Target: protein-export protein SecB from Salinisphaeraceae.

Target sequence: MAEDNGSQNEQPEAQRQVGLQKIYVRDASIEVPDGPRVFTEEYNPEVNVDLNTQIQSLSEETHQVILTVTVTAKQGERTAYIVEVQQAGVFQIEGFEADDERDHVLGAYCPSILFPYIRESVGDMVQRAGFPHFLLQPVNFDLLYAQHRASEDGTPSDASQATH

Starting binder sequence: MTALRRILRKAEDSYFVIYQGRVSKKELEEFVEEARAKGFVVDVNAVPDPDSDEGEEYYFVDIVIRPQ

Modelled complex:
Amino acid sequence: MAEDNGSQNEQPEAQRQVGLQKIYVRDASIEVPDGPRVFTEEYNPEVNVDLNTQIQSLSEETHQVILTVTVTAKQGERTAYIVEVQQAGVFQIEGFEADDERDHVLGAYCPSILFPYIRESVGDMVQRAGFPHFLLQPVNFDLLYAQHRASEDGTPSDASQATH
Amino acid sequence: MTALRRILRKAEDSYFVIYQGRVSKKELEEFVEEARAKGFVVDVNAVPDPDSDEGEEYYFVDIVIRPQ
């Protein structure tokens, strides 16, 4: 308690803040290319999922993060459905002086905030296409970010360059 | 085939791309080779589909692809 007299109070502006200014569906589509015939067959689809993130800096403190999910369900040689959703969030990132901390927020935290929204949208759209509910499985964005940093850094850079 | 080509295009302007699906061995090998030749970092977890027949091998895959 008494230790806050000077050193911490002088730097309270290290108030790292992540604000959500706007969240919205940027684009969404669904196709049922082989309706009605796909509905006359046993439903046992092969489901393929891809997910990607994009980051668009609008200013030093304002960034758009777009989480895109595409779900393709195939039934034999037919395509049952194709659903794609782009879930966007406009984030205010303040007080992060270290580039590493800001990159972690944008690359992992922000997508994790958006993920429940896109899960719901994808599930709803699959149902609107006339198919059983599709539950988008969890993604560990922190792990993906850590793997990305390791690859980008060339990682045990100390193996070669540390001899300098 | 078209799905993995779409993944390659998305990888050029994405922080990362994840793909989960069923692909043939030939598709997977071509994708990995092309992705790495283009300088992407590709992580693949592949499990054989025991129901593969007709002489083509299929895998259930988890792929993470990222630009360098």
């Amino acid at each position: 308690m008494a230790e806050d007299n000077g050193s911490q109070n002088e730097q309270p502006e290290a108030q790292r803040q992540v604000g959500l200014q706007k969240i919205y569906v940027r684009d969404a589509s669904i196709e049922v290319p082989d309706g009605p015939r796909v509905f006359t067959e046993e439903y046992n689809p092969e489901v393929n999922v891809d997910l990607n993130t994009q980051i668009q800096s609008l200013s030093e403190e304002t960034h758009q993060v777009i989480l895109t999910v595409t779900v393709t369900a195939k039934q034999g040689e037919r395509t049952a459905y194709i659903v794609e959703v782009q879930q966007a969030g406009v984030f205010q990132i303040e007080g992060f002086e270290a580039d590493d901390e800001r990159d972690h927020v944008l690359g992992a935290y922000c997508p994790s905030i958006l993920f429940p929204y896109i899960r719901e949208s994808v599930g709803d759209m699959v149902q609107r296409a006339g198919f059983p509910h599709f539950l988008l499985q969890p993604v560990n964005f922190d792990l993906l970010y850590a793997q990305h940093r390791a690859s980008e850094d060339g990682t045990p850079s100390d193996a070669s360059q540390a001899t300098h | 085939m078209t799905a993995l080509r779409r993944i390659l295009r998305k990888a050029e302007d994405s922080y990362f791309v994840i793909y989960q699906g069923r692909v043939s061995k030939k598709e997977l090998e071509e994708f990995v080779e092309e992705a790495r030749a283009k300088g992407f970092v590709v992580d693949v977890n592949a499990v054989p589909d025991p129901d593969s027949d007709e002489g083509e091998e299929y895998y259930f895959v988890d792929i993470v692809i990222r630009p360098q």

Every structure and every binding effect described here is a computational prediction, not a laboratory measurement.

### Design 1: S14Q

Ser14 of the binder sits in the loop between helix 1 and strand 1. In the parent sequence it packed against the target's Asn52 and hydrogen-bonded to it. S14Q kept a polar side chain but made it longer. The mutation is predicted to be strongly harmful. The model found no dependable placement for this binder, so there are no new contacts to compare. Glutamine's extra length may be too much for this tight spot.

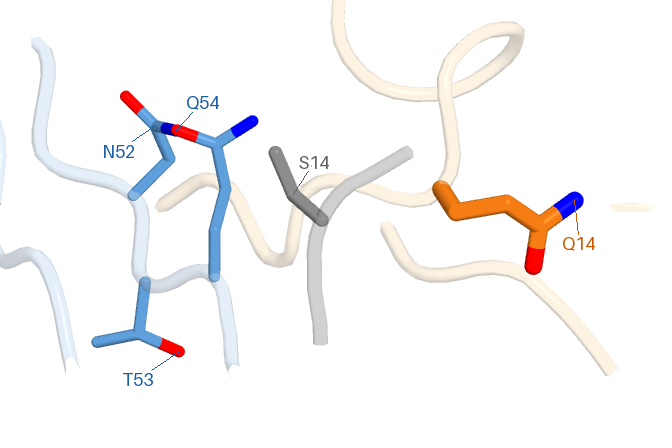
S14Q laid onto the earlier design's pose, with the old side chain in gray, the new one in orange and target residues Asn52, Thr53 and Gln54 in blue. Dashes in these pictures mark polar contacts in a single prediction; only those that persist from model to model count as bonds in the text.

### Design 2: D13M

Asp13 lies in the binder's helix 1, where it hydrogen-bonded to the target's Gln54. D13M replaced its charge with a long, nonpolar side chain. The mutation is predicted to be harmless, with binding about the same, and the parent sequence was kept. Met13 made only slight contact with Gln54, and the binder's Tyr15 no longer packed on the target's Tyr145 and His148. The prediction suggests that the Asp13 side-chain hydrogen bond was contributing little.

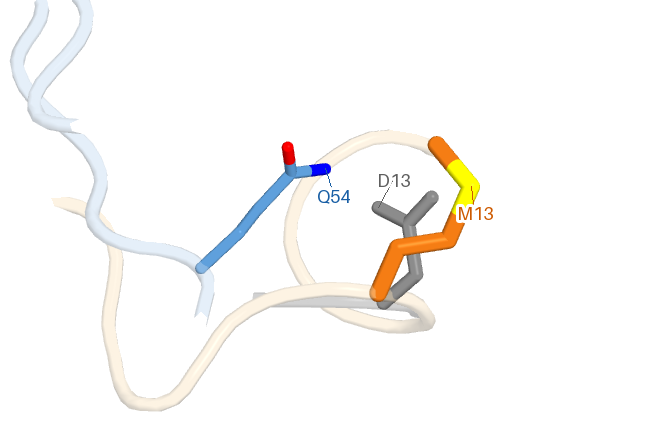
D13M, with target residue Gln54.

### Design 3: R22K

Arg22, on the binder's strand 1, packed on the target's Glu46 and formed a salt bridge with it, while its backbone hydrogen-bonded to Asn48. R22K swapped one positively charged residue for another. The change is predicted to be neutral, and the parent sequence stayed as it was. Lys22 kept all of these contacts, which fits the idea that positive charge is what matters most here.

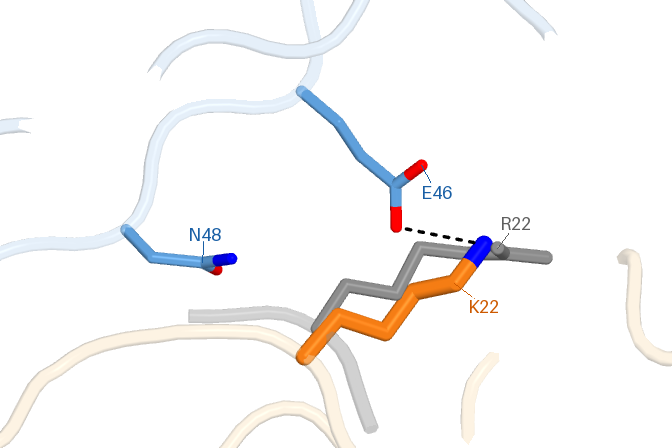
R22K, with target residues Glu46 and Asn48.

### Design 4: R66K

Arg66 is on the binder's strand 3. It packed on the target's Gln147 and His148 and hydrogen-bonded to Ser151. R66K again preserved the positive charge. This time the design is predicted to bind more weakly, so arginine was retained. Lys66 packed only on His148, although the backbone of the binder's Asp13 gained a hydrogen bond to Gln54. Arginine's larger, flatter end group probably serves this surface better than lysine's single amine.

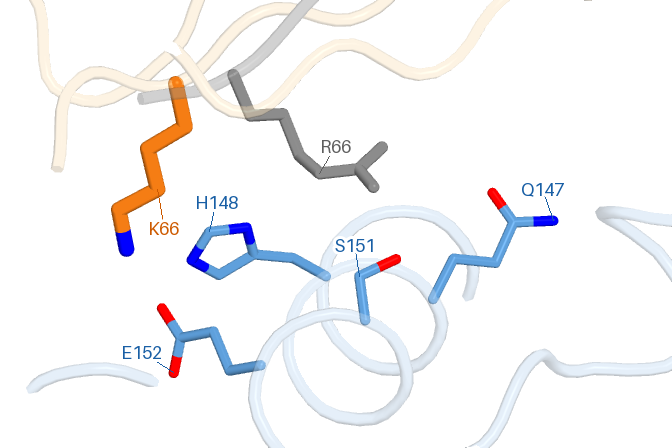
R66K, with target residues Gln147, His148, Ser151 and Glu152.

### Design 5: Q20K

Gln20 sits on the binder's strand 1, its backbone paired with that of the target's Val49. Q20K put a positive charge in place of a neutral polar group. The mutation is predicted to be helpful, and Lys20 was carried forward into the parent sequence. The backbone pairing was unchanged and no new side-chain contact appeared, so the contacts don't explain the gain. A general attraction to nearby acidic residues of the target, such as Glu46 and Asp50, is possible.

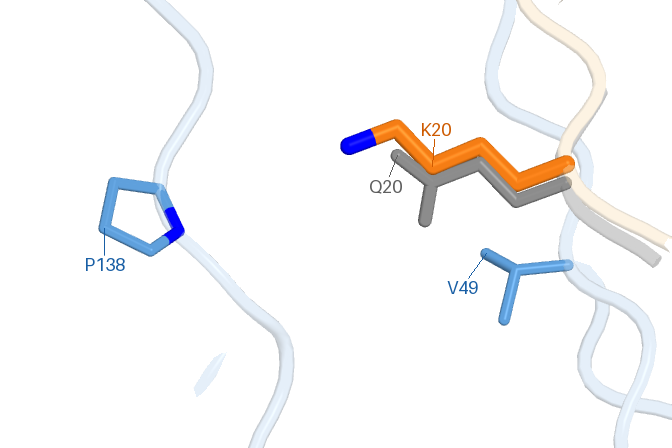
Q20K, with target residues Val49 and Pro138.

### Design 6: K20V

The same strand position was changed again, now from the newly adopted lysine. Lys20 had only its backbone pairing with the target's Val49 to lose. K20V introduced a short, nonpolar side chain. The design is predicted to bind much more weakly, and Lys20 stayed. Val20 still made the backbone pairing, so the listed contacts again give no direct cause. Taken with Q20K, the result suggests that this position prefers a long, polar side chain, ideally a positive one.

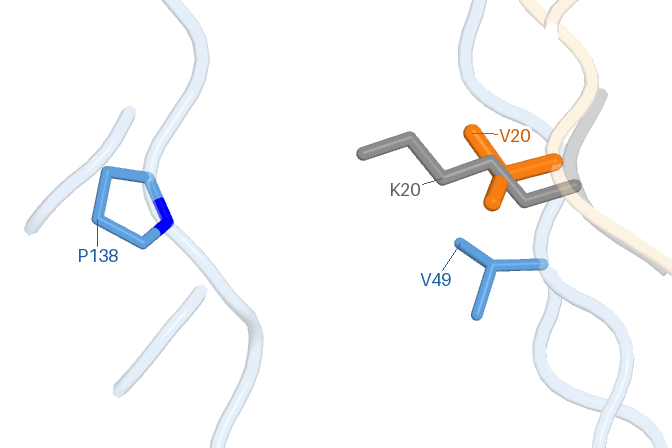
K20V, with target residues Val49 and Pro138.

### Design 7: R22E

Arg22 still held its salt bridge with the target's Glu46 and its backbone hydrogen bond to Asn48. R22E reversed the side chain's charge. The mutation is predicted to be very harmful, and it was not kept. Glu22 preserved the backbone hydrogen bond but brought a second negative charge close to Glu46. Repulsion between the two is the likely reason, and it agrees with the neutral result for R22K.

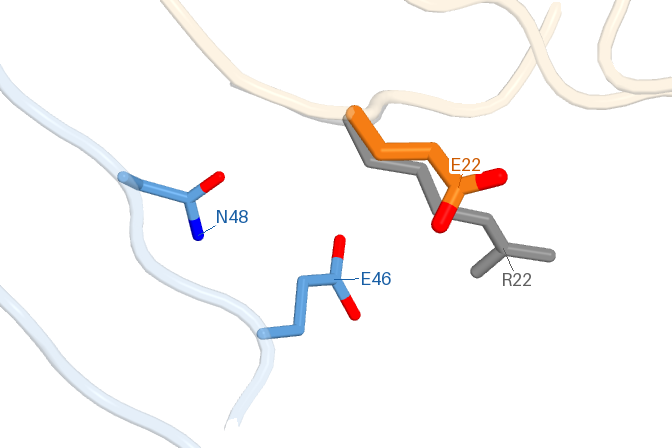
R22E, with target residues Glu46 and Asn48.

### Design 8: Y15D

Tyr15 opens the binder's strand 1. Its backbone paired with the target's Thr53, and its ring packed on Thr53, Ile55 and Gly107. Y15D exchanged the large aromatic ring for a small, charged group. The design is predicted to bind more weakly, so tyrosine remained. Asp15 kept the backbone pairing but packed only on Ile55. The loss of aromatic surface probably hurt, and a charge is a poor match for nonpolar Ile55.

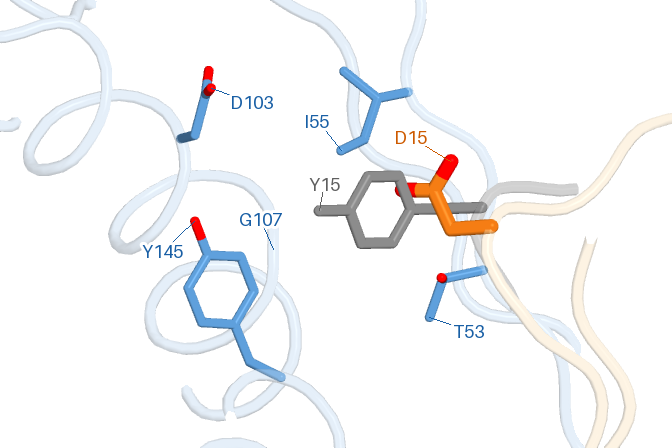
Y15D, with target residues Thr53, Ile55, Asp103, Gly107 and Tyr145.

### Design 9: R6Q

Arg6, on the binder's helix 1, formed a salt bridge with the target's Asp50. R6Q removed the charge while leaving a polar side chain. It is predicted to make almost no difference, and the parent sequence was unchanged. Gln6 had no steady contact with the target, and the binder's Lys10 lost its salt bridge with Glu84. The contacts alone would have suggested a penalty, and they don't explain why none was predicted.

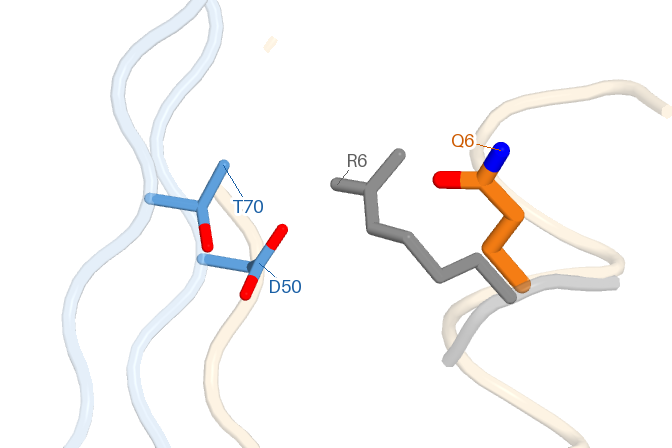
R6Q, with target residues Asp50 and Thr70.

### Design 10: S14Q

This mutation returned to the loop, now with Lys20 in the parent sequence. Ser14 was hydrogen-bonded to the target's Asn52 as before. S14Q is once more predicted to be strongly harmful, so Lys20 did not make the longer side chain tolerable. The model again gave no trustworthy placement from which to read new contacts. Side-chain size remains the simplest suspect.

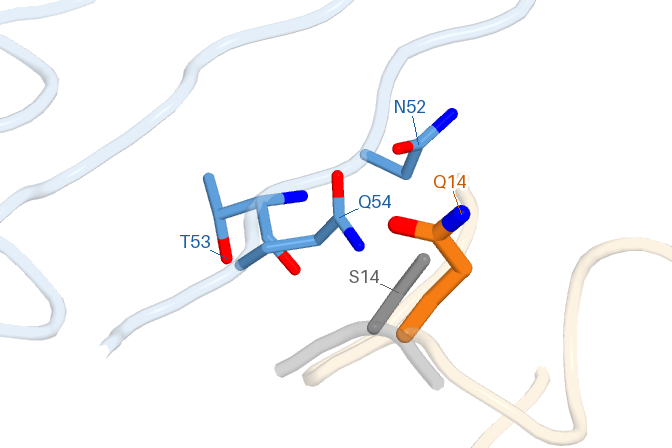
S14Q in the parent sequence carrying Lys20, with target residues Asn52, Thr53 and Gln54.

### Design 11: Y19L

Tyr19, on the binder's strand 1, packed on the target's Asn48 and Asp50. Y19L replaced the aromatic ring with a smaller, nonpolar side chain. The design is predicted to bind more tightly, and Leu19 joined Lys20 in the parent sequence. Leu19 packed on Asp50 alone, while the binder's Arg6 gained a hydrogen bond to Thr72. That new bond may have helped, but the contacts at position 19 itself don't account for the improvement.

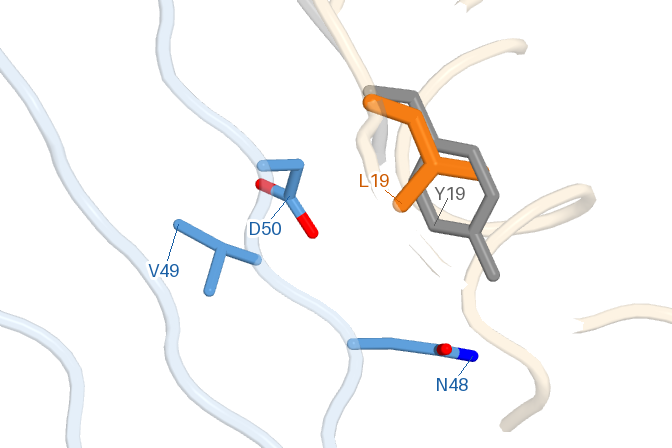
Y19L, with target residues Asn48, Val49 and Asp50.

### Design 12: F16S

Phe16 is on the binder's strand 1. Its backbone paired with the target's Thr53, and its ring packed on Thr53, Phe141 and Leu144. F16S left a small, polar side chain in its place. The mutation is predicted to be harmful, and phenylalanine was kept. Ser16 retained the backbone pairing but none of the packing. Losing the ring's nonpolar contact is the likely cost.

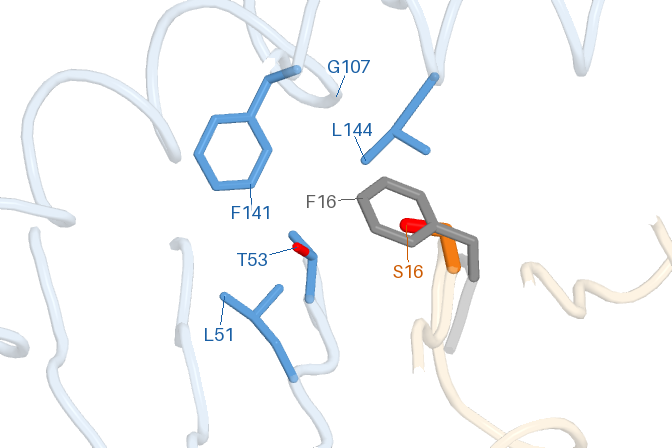
F16S, with target residues Leu51, Thr53, Gly107, Phe141 and Leu144.

### Design 13: V17P

Val17, in the middle of the binder's strand 1, packed on the target's Asn52. V17P introduced a residue whose side chain loops back onto its own backbone. The design is predicted to bind far more weakly, so valine stayed. Pro17 still packed on Asn52, but the neighboring Phe16 lost its backbone pairing with Thr53 and its packing on Thr53 and Phe141. Phe16 and Pro67 newly packed on His148, and Arg66 on Ser151. Proline's rigidity probably disturbed the strand.

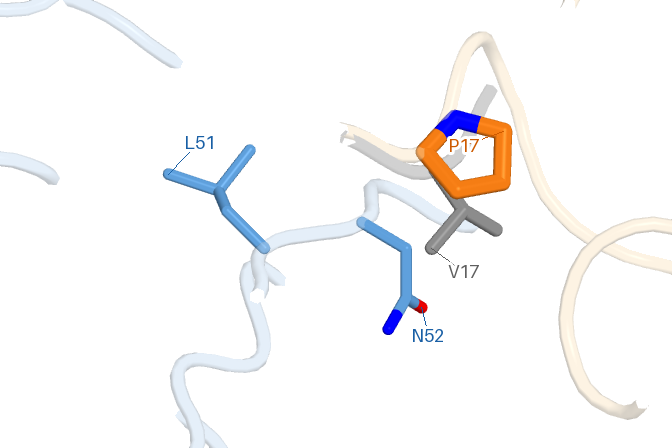
V17P, with target residues Leu51 and Asn52.

### Design 14: F16L

Phe16 was still paired with the target's Thr53 and packed on Thr53, Phe141 and Leu144. F16L kept a nonpolar side chain but gave up the aromatic ring. The mutation is predicted to be severely harmful, and it was set aside. Leu16 kept the backbone pairing and packed only on Leu144. Elsewhere, Arg6 lost its hydrogen bond to Thr72 and Tyr15 its packing on Thr53. Nonpolar character alone seems not to replace the ring.

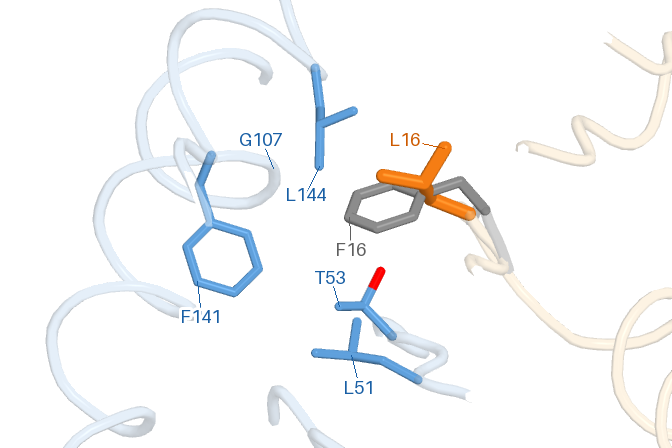
F16L, with target residues Leu51, Thr53, Gly107, Phe141 and Leu144.

### Design 15: F16A

The same ring, with the same three packing partners, was next cut back to a single methyl group. F16A is predicted to weaken binding greatly, and Phe16 was retained. Ala16 kept only the backbone pairing with Thr53. Arg6 lost its hydrogen bond to Thr72 and Leu19 its packing on Asp50, while Arg66 gained packing on Gln147. The missing aromatic surface is again a likely cause, though it doesn't explain why serine was predicted to be less damaging than alanine or leucine.

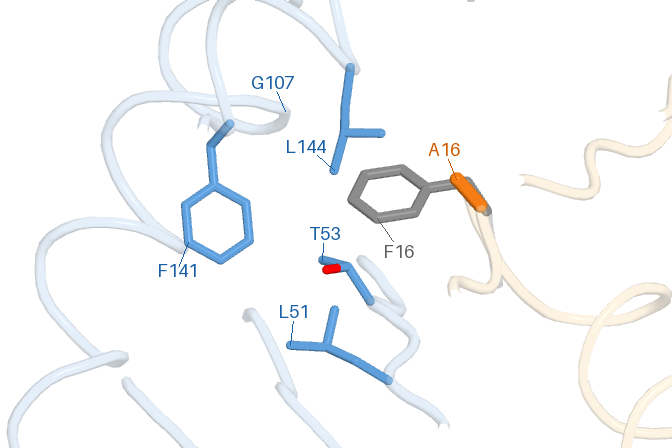
F16A, with target residues Leu51, Thr53, Gly107, Phe141 and Leu144.

### Design 16: A3H

Ala3, near the start of the binder's helix 1, packed on the target's Asn48. A3H substituted a much bulkier, polar ring. The design is predicted to bind far more weakly, so alanine stayed. His3 only grazed Thr72. Arg6 gained a salt bridge with Glu84 but lost its hydrogen bond to Thr72, and the packing of Tyr15 on Thr53 and of Leu19 on Asp50 disappeared. The added bulk may have shifted the binder.

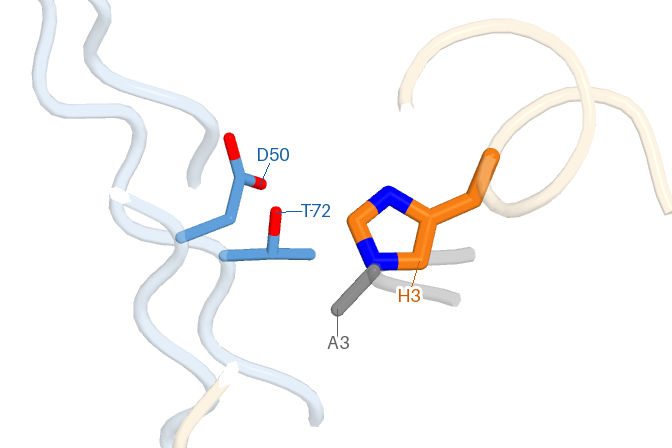
A3H, with the old binder laid onto the new pose and target residues Asp50 and Thr72.

### Design 17: S14L

Ser14 still hydrogen-bonded to the target's Asn52 from its loop. S14L offered a larger side chain with no polar group. The mutation is predicted to be strongly harmful, and serine was kept. As with glutamine here, the model could not place the binder reliably, so no contacts can be compared. Since polar and nonpolar replacements both failed in the predictions, size is the likelier shared problem.

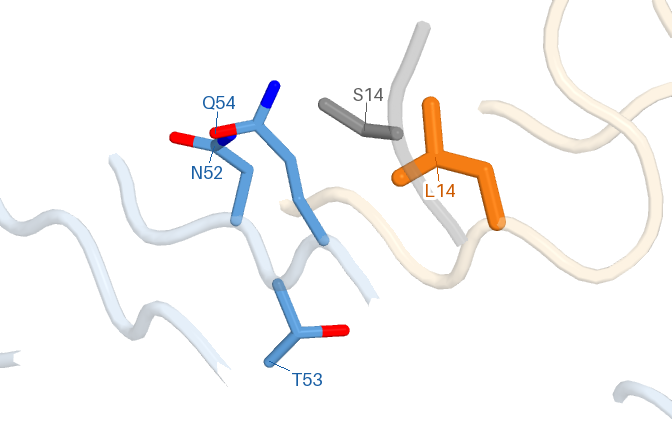
S14L laid onto the earlier design's pose, with target residues Asn52, Thr53 and Gln54.

### Design 18: V64W

Val64, on the binder's strand 3, packed on the target's Leu144. V64W put a large aromatic side chain there. The design is predicted to bind more tightly, and Trp64 was adopted. It packed on Gln147, His148 and Ser151 instead of Leu144. Tyr15's backbone gained a hydrogen bond to His148, Asp43 one to Gln147, and Arg66's side chain one to the backbone of Ser151. Tyr15 and Phe16 both lost packing on Thr53. Tryptophan's broad surface probably explains its wider reach.

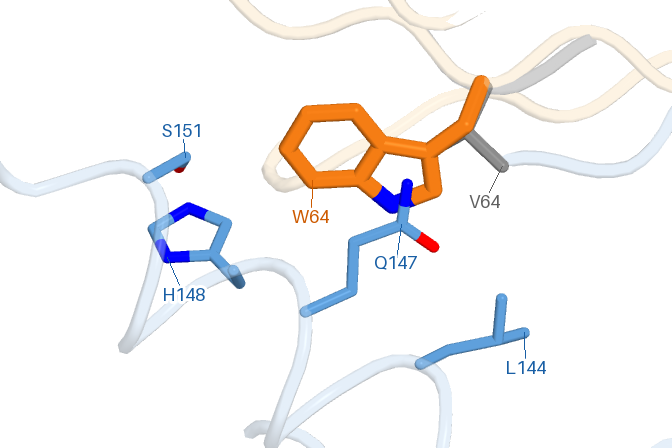
V64W, with target residues Leu144, Gln147, His148 and Ser151.

### The final design

The overall best was this last design, which combines Y19L + Q20K + V64W. It is predicted to bind much more tightly than the starting binder.

Final binder sequence: MTALRRILRKAEDSYFVILKGRVSKKELEEFVEEARAKGFVVDVNAVPDPDSDEGEEYYFVDIWIRPQ

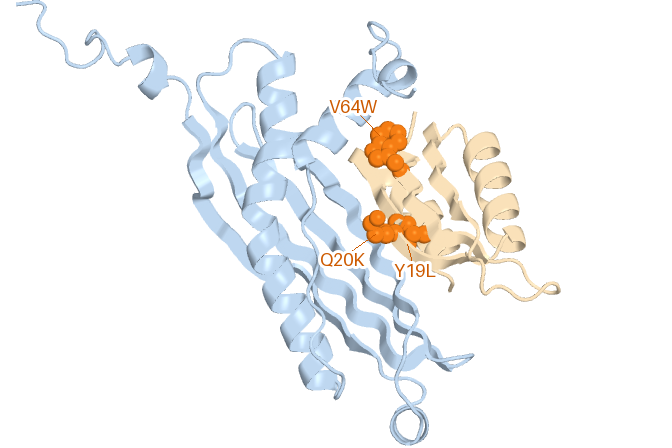
The whole final complex, with the target in pale blue, the binder in pale orange and the side chains that differ from the start as orange spheres.

### What this target wants from a binder

The predictions favor a binder whose strand 1 pairs with the target's strand from Val49 to Thr53. Position 16 should be phenylalanine, since serine, alanine and leucine all scored as harmful, and position 15 favors tyrosine over aspartate. Proline at 17 is best avoided.

Around that core, charge matters. Position 22 needs a positive side chain facing Glu46, either arginine or lysine, and never glutamate. Position 20 favors lysine, then glutamine, with valine far behind, although the contacts don't show why. Position 19 favors leucine over tyrosine, again without a clear explanation.

On strand 3, the predictions favor tryptophan at 64 and arginine rather than lysine at 66, both reaching the target's helix around His148 and Ser151. Small residues suit two places: serine at 14, where both larger replacements failed, and alanine at 3, where only histidine was tried. Positions 6 and 13 appear more forgiving, but each was tested with a single mutation in an earlier parent sequence, and Arg6 touches more of the target in the final model.